The target is a DUF538 family protein from the flowering-plant group Pentapetalae, and the sequence used here may be just one domain of it. The binding site is made mostly of loops, including an exposed, largely hydrophobic stretch, with a few strands alongside.

The target sequence: MAEKEGAIVKKGHEEGLKMALSLLEEYQLPAGLLPLADVIEVGFVKTTGYMWILQTKKVEHSFKMISKLVSYGAEITGYVEKKRIKKLKGVKAKELMLWPPVGDISVDDSPTGKIHFKSLAGITKTFPVEAFAAGQKGSRGATIKLSPCGGTSSTENCKSVDNMKSDNATATEL

The starting design, a 72-residue helical minibinder: NSPEYKEILILLKHYKAVAAERIMNIEDPDSEEGRELIAIYRKMKDALKNGASMEEMIEIMEEFFDFLEENQ

Predicted complex (target, then binder):
Amino acid sequence: MAEKEGAIVKKGHEEGLKMALSLLEEYQLPAGLLPLADVIEVGFVKTTGYMWILQTKKVEHSFKMISKLVSYGAEITGYVEKKRIKKLKGVKAKELMLWPPVGDISVDDSPTGKIHFKSLAGITKTFPVEAFAAGQKGSRGATIKLSPCGGTSSTENCKSVDNMKSDNATATEL
Amino acid sequence: NSPEYKEILILLKHYKAVAAERIMNIEDPDSEEGRELIAIYRKMKDALKNGASMEEMIEIMEEFFDFLEENQ
């Protein structure tokens, strides 16, 4: 576990999710890029950019604006830098009946408003960054947890769905 | 025969080409990584030649995806 040396670690859903959102903001990535559900732990090594995320189970999230289903595994790792995540593991974007792994996500330095998802097999898909704004909850994610702290378990999946708006990423209805 | 089968077949041909290109760029094809990649490529070739089921083609491509994630 040498990659984790010197990491800042936050445990539990509230603190872990807060850290993940903070990292996205700091590195100028869209706040809705990582729609995590039941976070166990988030770690980050500032010197290398190494990040890991543990959640209780895989989450499938539908990005409605672009009609794309993306799978977020129980363990997600990658190297975060300004406007980019490299060597990404644990994120897969559905294509037909297949789940090619996403290896790289990048936002253009110029104000094109575009974000790029590069599969490990070399295919790049480009989308508007608005598709990944905060508050873009997938209506058909892995587990429906949109009721206030009373869904499947009264406390464990009390993700603040409507209250998870990042102050830096305005939740856009529609 | 189905539209889904034809689409999966096109994808298998595509990923077979990606695998072939990666084999051409591998430093040591006799390494464990090289042998695993070549074995996956052979499965792709055989599936196309023998008219494998859609489920079998998907399984082979998912095996390739796992290989890529482990060796990035």

All structures and outcomes here are computed, so every statement about binding reflects a prediction and not a measurement.

The binder meets the target with its first and third helices. Both converge on the target's L96, M97 and L98, while the third continues past W99, P100 and P101 toward K89 and L120, and the first also covers A121 and I123. Throughout, residues numbered up to 72 are the binder's, and higher numbers are the target's. Each round applies a set of swaps to the incumbent, the best design so far.

What does E7->R/L11->Y do to the starting design? Predicted binding is stronger, and this variant becomes the incumbent. Both positions lie on the first helix. R7 rests against the target's L96, as the glutamate did. L11 lay against L96 and L98, whereas Y11 keeps L98 and reaches E95, forming a hydrogen bond with it. Tyrosine plausibly suits a spot where a greasy side chain neighbors an acid, since it offers a ring to one and a hydroxyl to the other, though the two swaps share the credit.

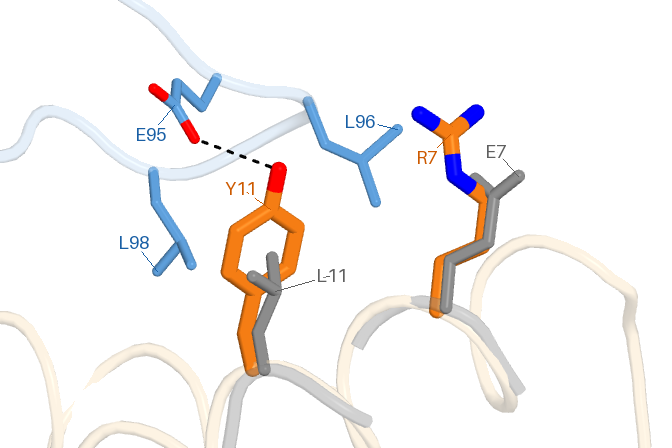
L11->Y and E7->R beside the target's E95, L96 and L98, with old side chains in gray, new ones in orange and target residues in blue. Here and below, any dashes link polar atoms that lie close in one sampled model; a bond that most other predictions lack is treated as absent in the text.

How does Y11->H/E62->Y fare? It is predicted to be very harmful, and the incumbent stays. The shorter H11 still meets L98 but loses E95 altogether. On the third helix, E62 had a hydrogen bond to the backbone of W99, while Y62 bonds to the backbone of M97 and leans on L98. The new contacts apparently fail to replace the old ones, but either swap could be responsible.

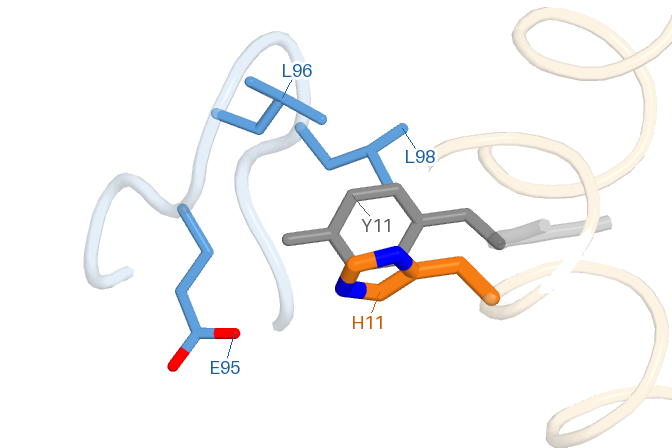
Y11->H near the target's E95, L96 and L98.

What comes of D30->G/M61->S/E62->D/E69->A? Together they are predicted to be harmless, but bring no gain and are not kept. Position 30, in a loop, has no lasting contact with the target in either form. The other swaps shorten side chains on the third helix: S61 only grazes L98, D62 loses the bond to W99, and A69 gives up a hydrogen bond to the G90 backbone and most of its contact with K89 and L120. The first helix may compensate, as E4 gains L96, Y11 gains I123, and H14 bonds to the backbone of A121.

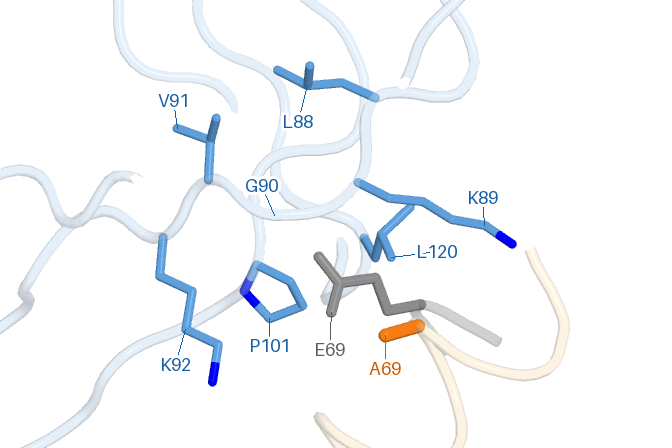
E69->A near the target's K89, G90, P101 and L120.

Where does Y15->A/F65->R lead? Predicted binding is far weaker, and the variant is dropped. The model cannot place it on the target with confidence, so there are no new contacts to read. In the incumbent, Y15 covers A121 and F65 lies across L98, W99, P100 and P101. Removing both rings and bringing a long, charged side chain to that nonpolar stretch is a likely source of trouble.

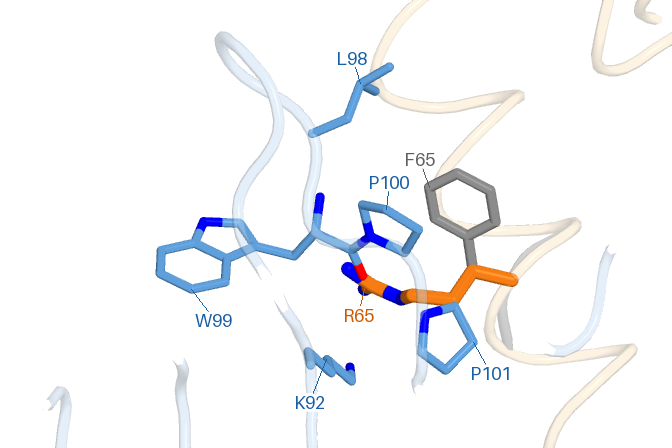
F65->R, with the variant laid onto the earlier design's pose, near the target's L98, W99, P100 and P101.

What about Y11->F/I58->W? The pair is predicted to do a great deal of harm and is set aside. Without a hydroxyl, F11 loses the bond to E95 and sits against L96 and L98. W58, on the third helix, keeps the isoleucine's contacts with M97 and L98 and adds a hydrogen bond to the M97 backbone, but the binder's I8 comes away from L96 and L98. The bulky tryptophan may be crowding the place where both helices meet the loop, on top of any cost from the missing hydroxyl.

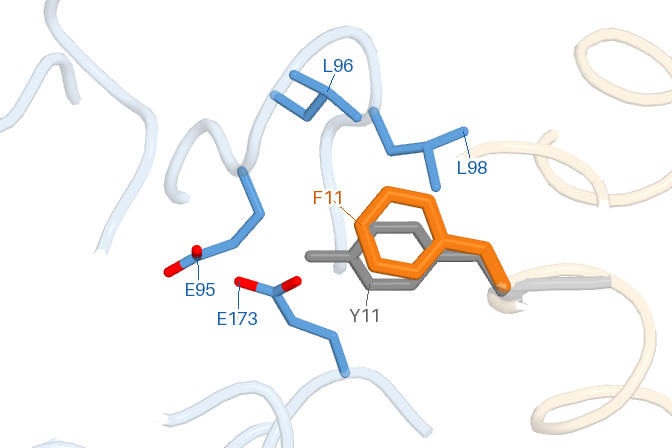
Y11->F, with the old binder laid onto the new pose, near the target's E95, L96 and L98.

How does the design respond to I8->M/I58->Q/F65->W/Q72->F? Predicted binding is much weaker, so none of these carries forward. M8 touches the same L96, M97 and L98 as before, and W65 covers the same stretch as F65. Q58 keeps L98 but loses M97. At the binder's tail, F72 stays near K87 and K89 but gives up L120 and the glutamine's hydrogen bond to the L88 backbone. The backbone bonds from E62 and E69 vanish too, which suggests the third helix no longer seats as closely.

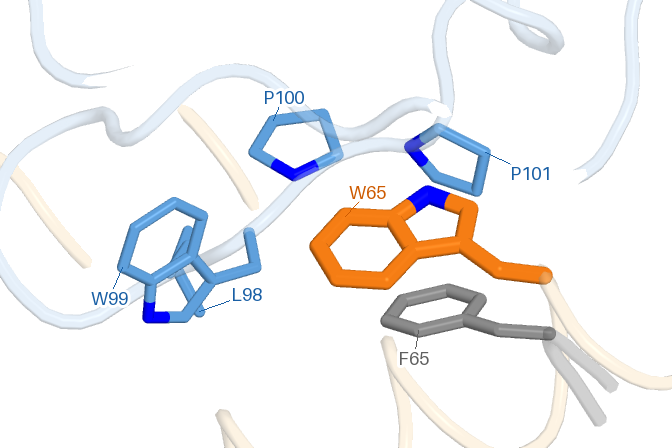
F65->W against the target's L98, W99, P100 and P101.

What is the effect of F65->K/E70->P? It is predicted to be severely harmful, and the incumbent holds. Again no reliable bound arrangement emerges. Lysine brings a positive charge to the position facing L98 through P101, as arginine did. E70 only brushed K89, but proline lacks the backbone hydrogen a helix uses and could disturb the end of the third helix. The two explanations cannot be separated here.

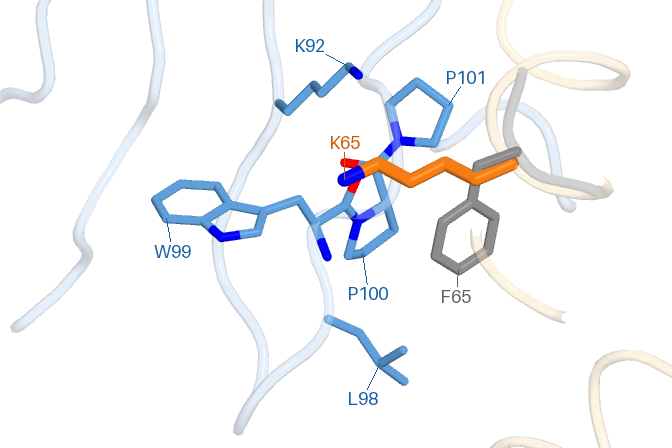
F65->K, with the variant laid onto the earlier design's pose, near the target's L98, W99, P100 and P101.

What happens with M54->L/M61->S? The pair is predicted to be helpful and gives a new incumbent. Both sit on the third helix. L54 takes over the methionine's contact with M97, while S61 all but lets go of L98. On the first helix, Y15 now reaches L98 and H14 bonds to the A121 backbone. That bond also appeared in the earlier variant carrying S61, so a small residue here may let the first helix settle closer, although neither swap is tested alone.

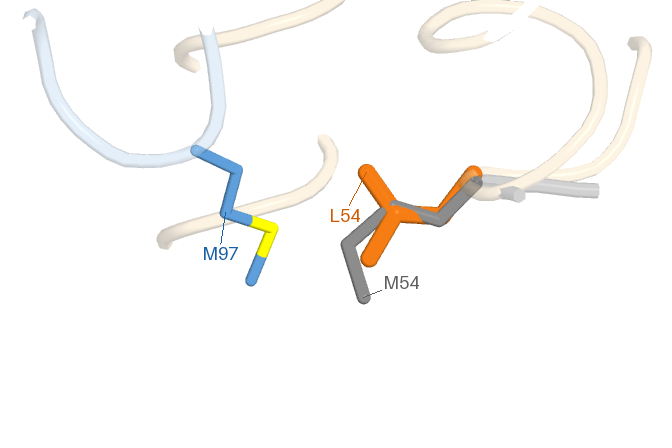
M54->L beside the target's M97.

Does D66->E/E69->I change the picture? Predicted binding is about the same, and the incumbent remains. D66 hardly reached the target's K92, and the longer glutamate forms a salt bridge with it. I69 keeps contact with P101 but loses K89, L120 and the bond to the G90 backbone. The gain and the losses may cancel, or these exposed contacts may simply count for little.

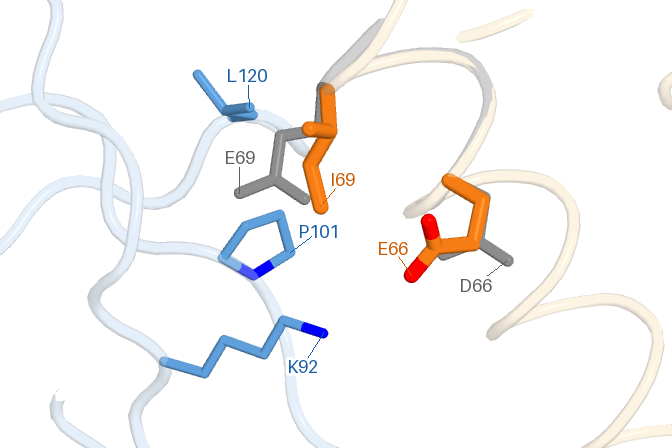
E69->I and D66->E, with the old binder laid onto the new pose, near the target's K92, P101 and L120.

How does Y15->F/V18->M turn out? These first-helix swaps are predicted to be harmless, with no advantage to earn them a place. F15 meets L98 and A121 just as tyrosine did, suggesting that this position can do without a hydroxyl. M18 makes fuller contact with A121 than valine, and the binder's D66 picks up a salt bridge to K92, yet the additions bring no net predicted benefit.

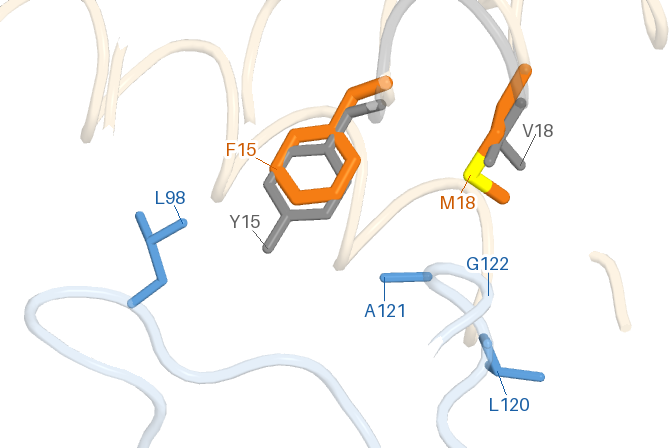
Y15->F and V18->M near the target's L98, L120, A121 and G122.

What follows from E4->M/Y11->F/H14->N/E69->L? Predicted binding is weaker, and the set is discarded. Some nonpolar contact grows: M4 adds L96 to M97, F11 lies against E95, L96 and L98, and the binder's F64 reaches A121. But F11 cannot hydrogen bond to E95, and N14 loses the bond to A121 and most of its hold on I123. L69 keeps P101 and L120 while losing K89 and the G90 bond, and E62 lets go of W99. Extra greasy contact seems a poor trade for these hydrogen bonds.

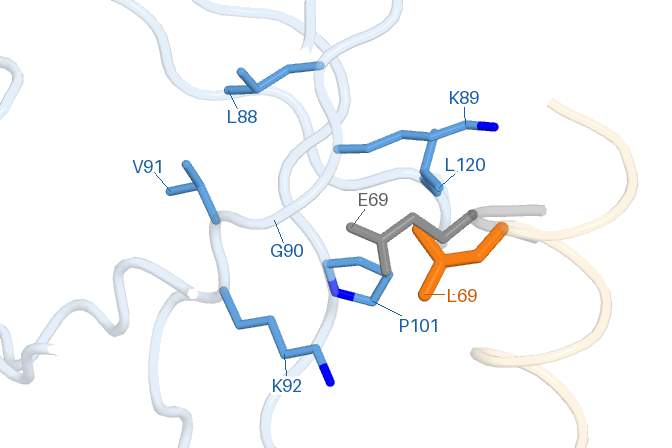
E69->L near the target's K89, G90, P101 and L120.

What does F65->W/D66->Q bring? It is predicted to be strongly harmful and is not adopted. W65 still spans L98 through P101 but loses A121, and Q66 lacks even the aspartate's faint contact with K92. The binder shifts on the target, pulling Y15 off L98 and E69 off K89, and breaking E62's bond to W99. That bond has broken in both variants with W65, which hints that the larger ring props the helix away from the loop.

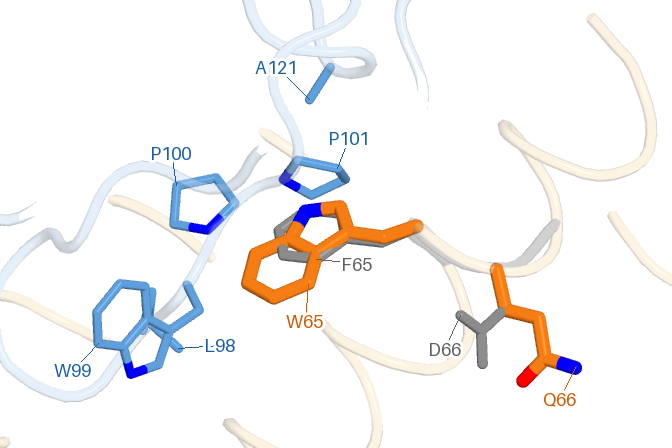
F65->W and D66->Q, with the old binder laid onto the new pose, near the target's L98, W99, P100, P101 and A121.

And I10->E/I58->V/F65->N/E69->A? Predicted binding is stronger, and all four swaps enter the incumbent. E10 reaches the target's M164, where isoleucine had no lasting contact, and V58 keeps M97 and L98 with less bulk. N65 and A69 retreat to touching only P101, while Y15 loses L98 and Q72 loses K87. In return, E62 nestles against L98 and W99, and R7 forms a salt bridge with E95. Smaller side chains on the third helix may allow a better overall fit, though no single swap can be credited. Evidently the broad contact made by F65 is dispensable in this combination.

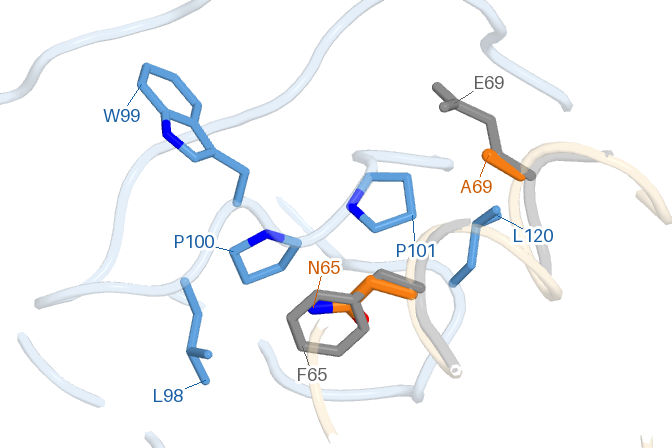
F65->N and E69->A, with the old binder laid onto the new pose, near the target's L98, W99, P100, P101 and L120.

How does N65->L/Q72->I compare? It is predicted to be harmful, leaving the incumbent in place. L65 adds P100 to P101, and Y15 regains L98. I72 still meets K89 and L120, but its side chain cannot hydrogen bond to the L88 backbone. R7 also loses its salt bridge to E95, and E62 no longer rests against W99. Those losses appear to outweigh the added hydrophobic contact.

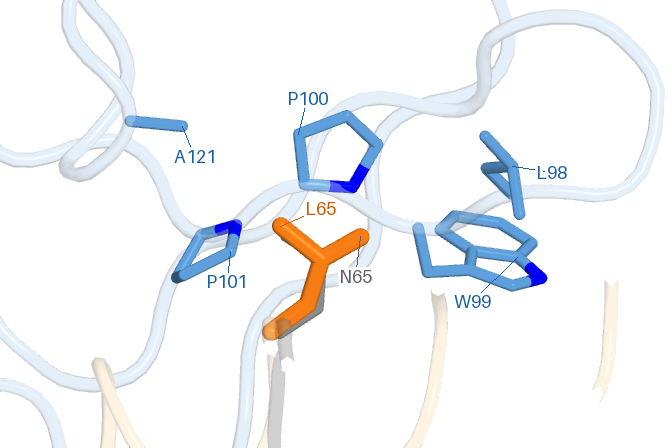
N65->L near the target's L98, W99, P100, P101 and A121.

What results from R7->K/Y15->T/N65->H/Q72->V? Predicted binding is far weaker, and the variant is passed over. R7 formed salt bridges with both E95 and D162, despite the like charge of K125 nearby, whereas K7 keeps only its contact with L96. Arginine's broad, branched tip may be better at spanning the two acids. T15 scarcely reaches A121, V72 loses the L88 bond, and H65 adds P100. With Y11 also parting from E95 and E62 easing off W99, the damage is too widespread to assign to one swap.

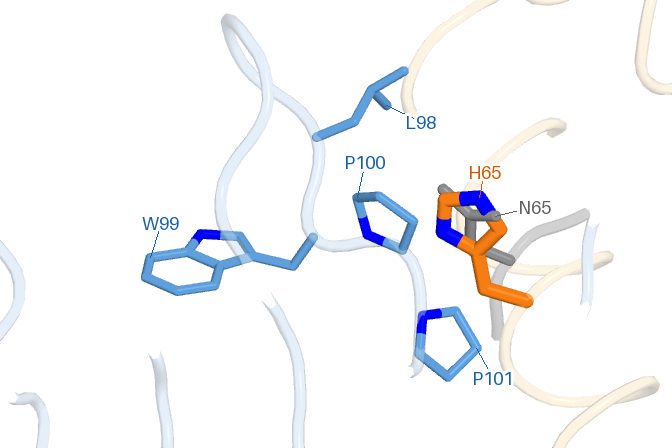
N65->H beside the target's L98, W99, P100 and P101.

The best design overall carries E7->R/I10->E/L11->Y/M54->L/I58->V/M61->S/F65->N/E69->A. Its predicted binding is far stronger than the starting design's, and its interface is modelled with confidence.

Its sequence: NSPEYKRILEYLKHYKAVAAERIMNIEDPDSEEGRELIAIYRKMKDALKNGASLEEMVEISEEFNDFLAENQ

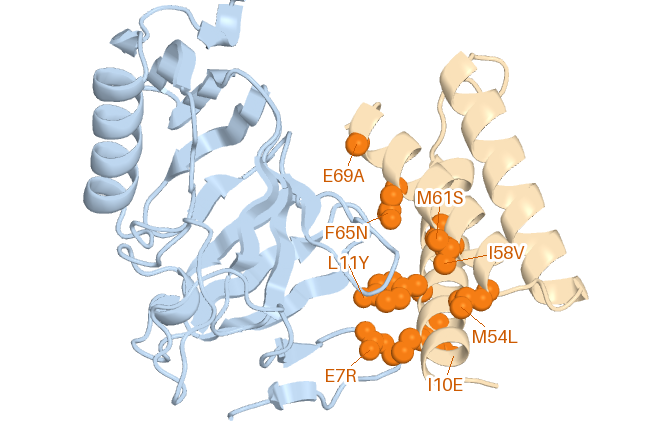
The whole final complex, with the target in pale blue, the binder in pale orange and the side chains that differ from the start as orange spheres.

So what does this target want from a binder? The predictions favor a hydrophobic grip on its L96, M97 and L98, supplied by I8, Y11, L54 and V58, with polar contacts around it. On the first helix, they favor arginine at 7 to pair with E95 and D162, tyrosine at 11 to bond with E95, histidine at 14 for the A121 backbone, and an aromatic ring at 15 over A121. Toward the other end, glutamate at 62 and glutamine at 72 bond to the backbones of W99 and L88, and L68 covers L120 and A121.

Along the third helix, the predictions lean toward modest side chains: valine at 58, serine at 61, asparagine at 65 and alanine at 69. They argue against tryptophan at 58 or 65, a long positive side chain at 65, and giving up the hydrogen bond at 11 or 72. Since every swap is tested in company, these preferences are inferences, but they repeatedly favor preserving well-placed polar contacts over adding bulk.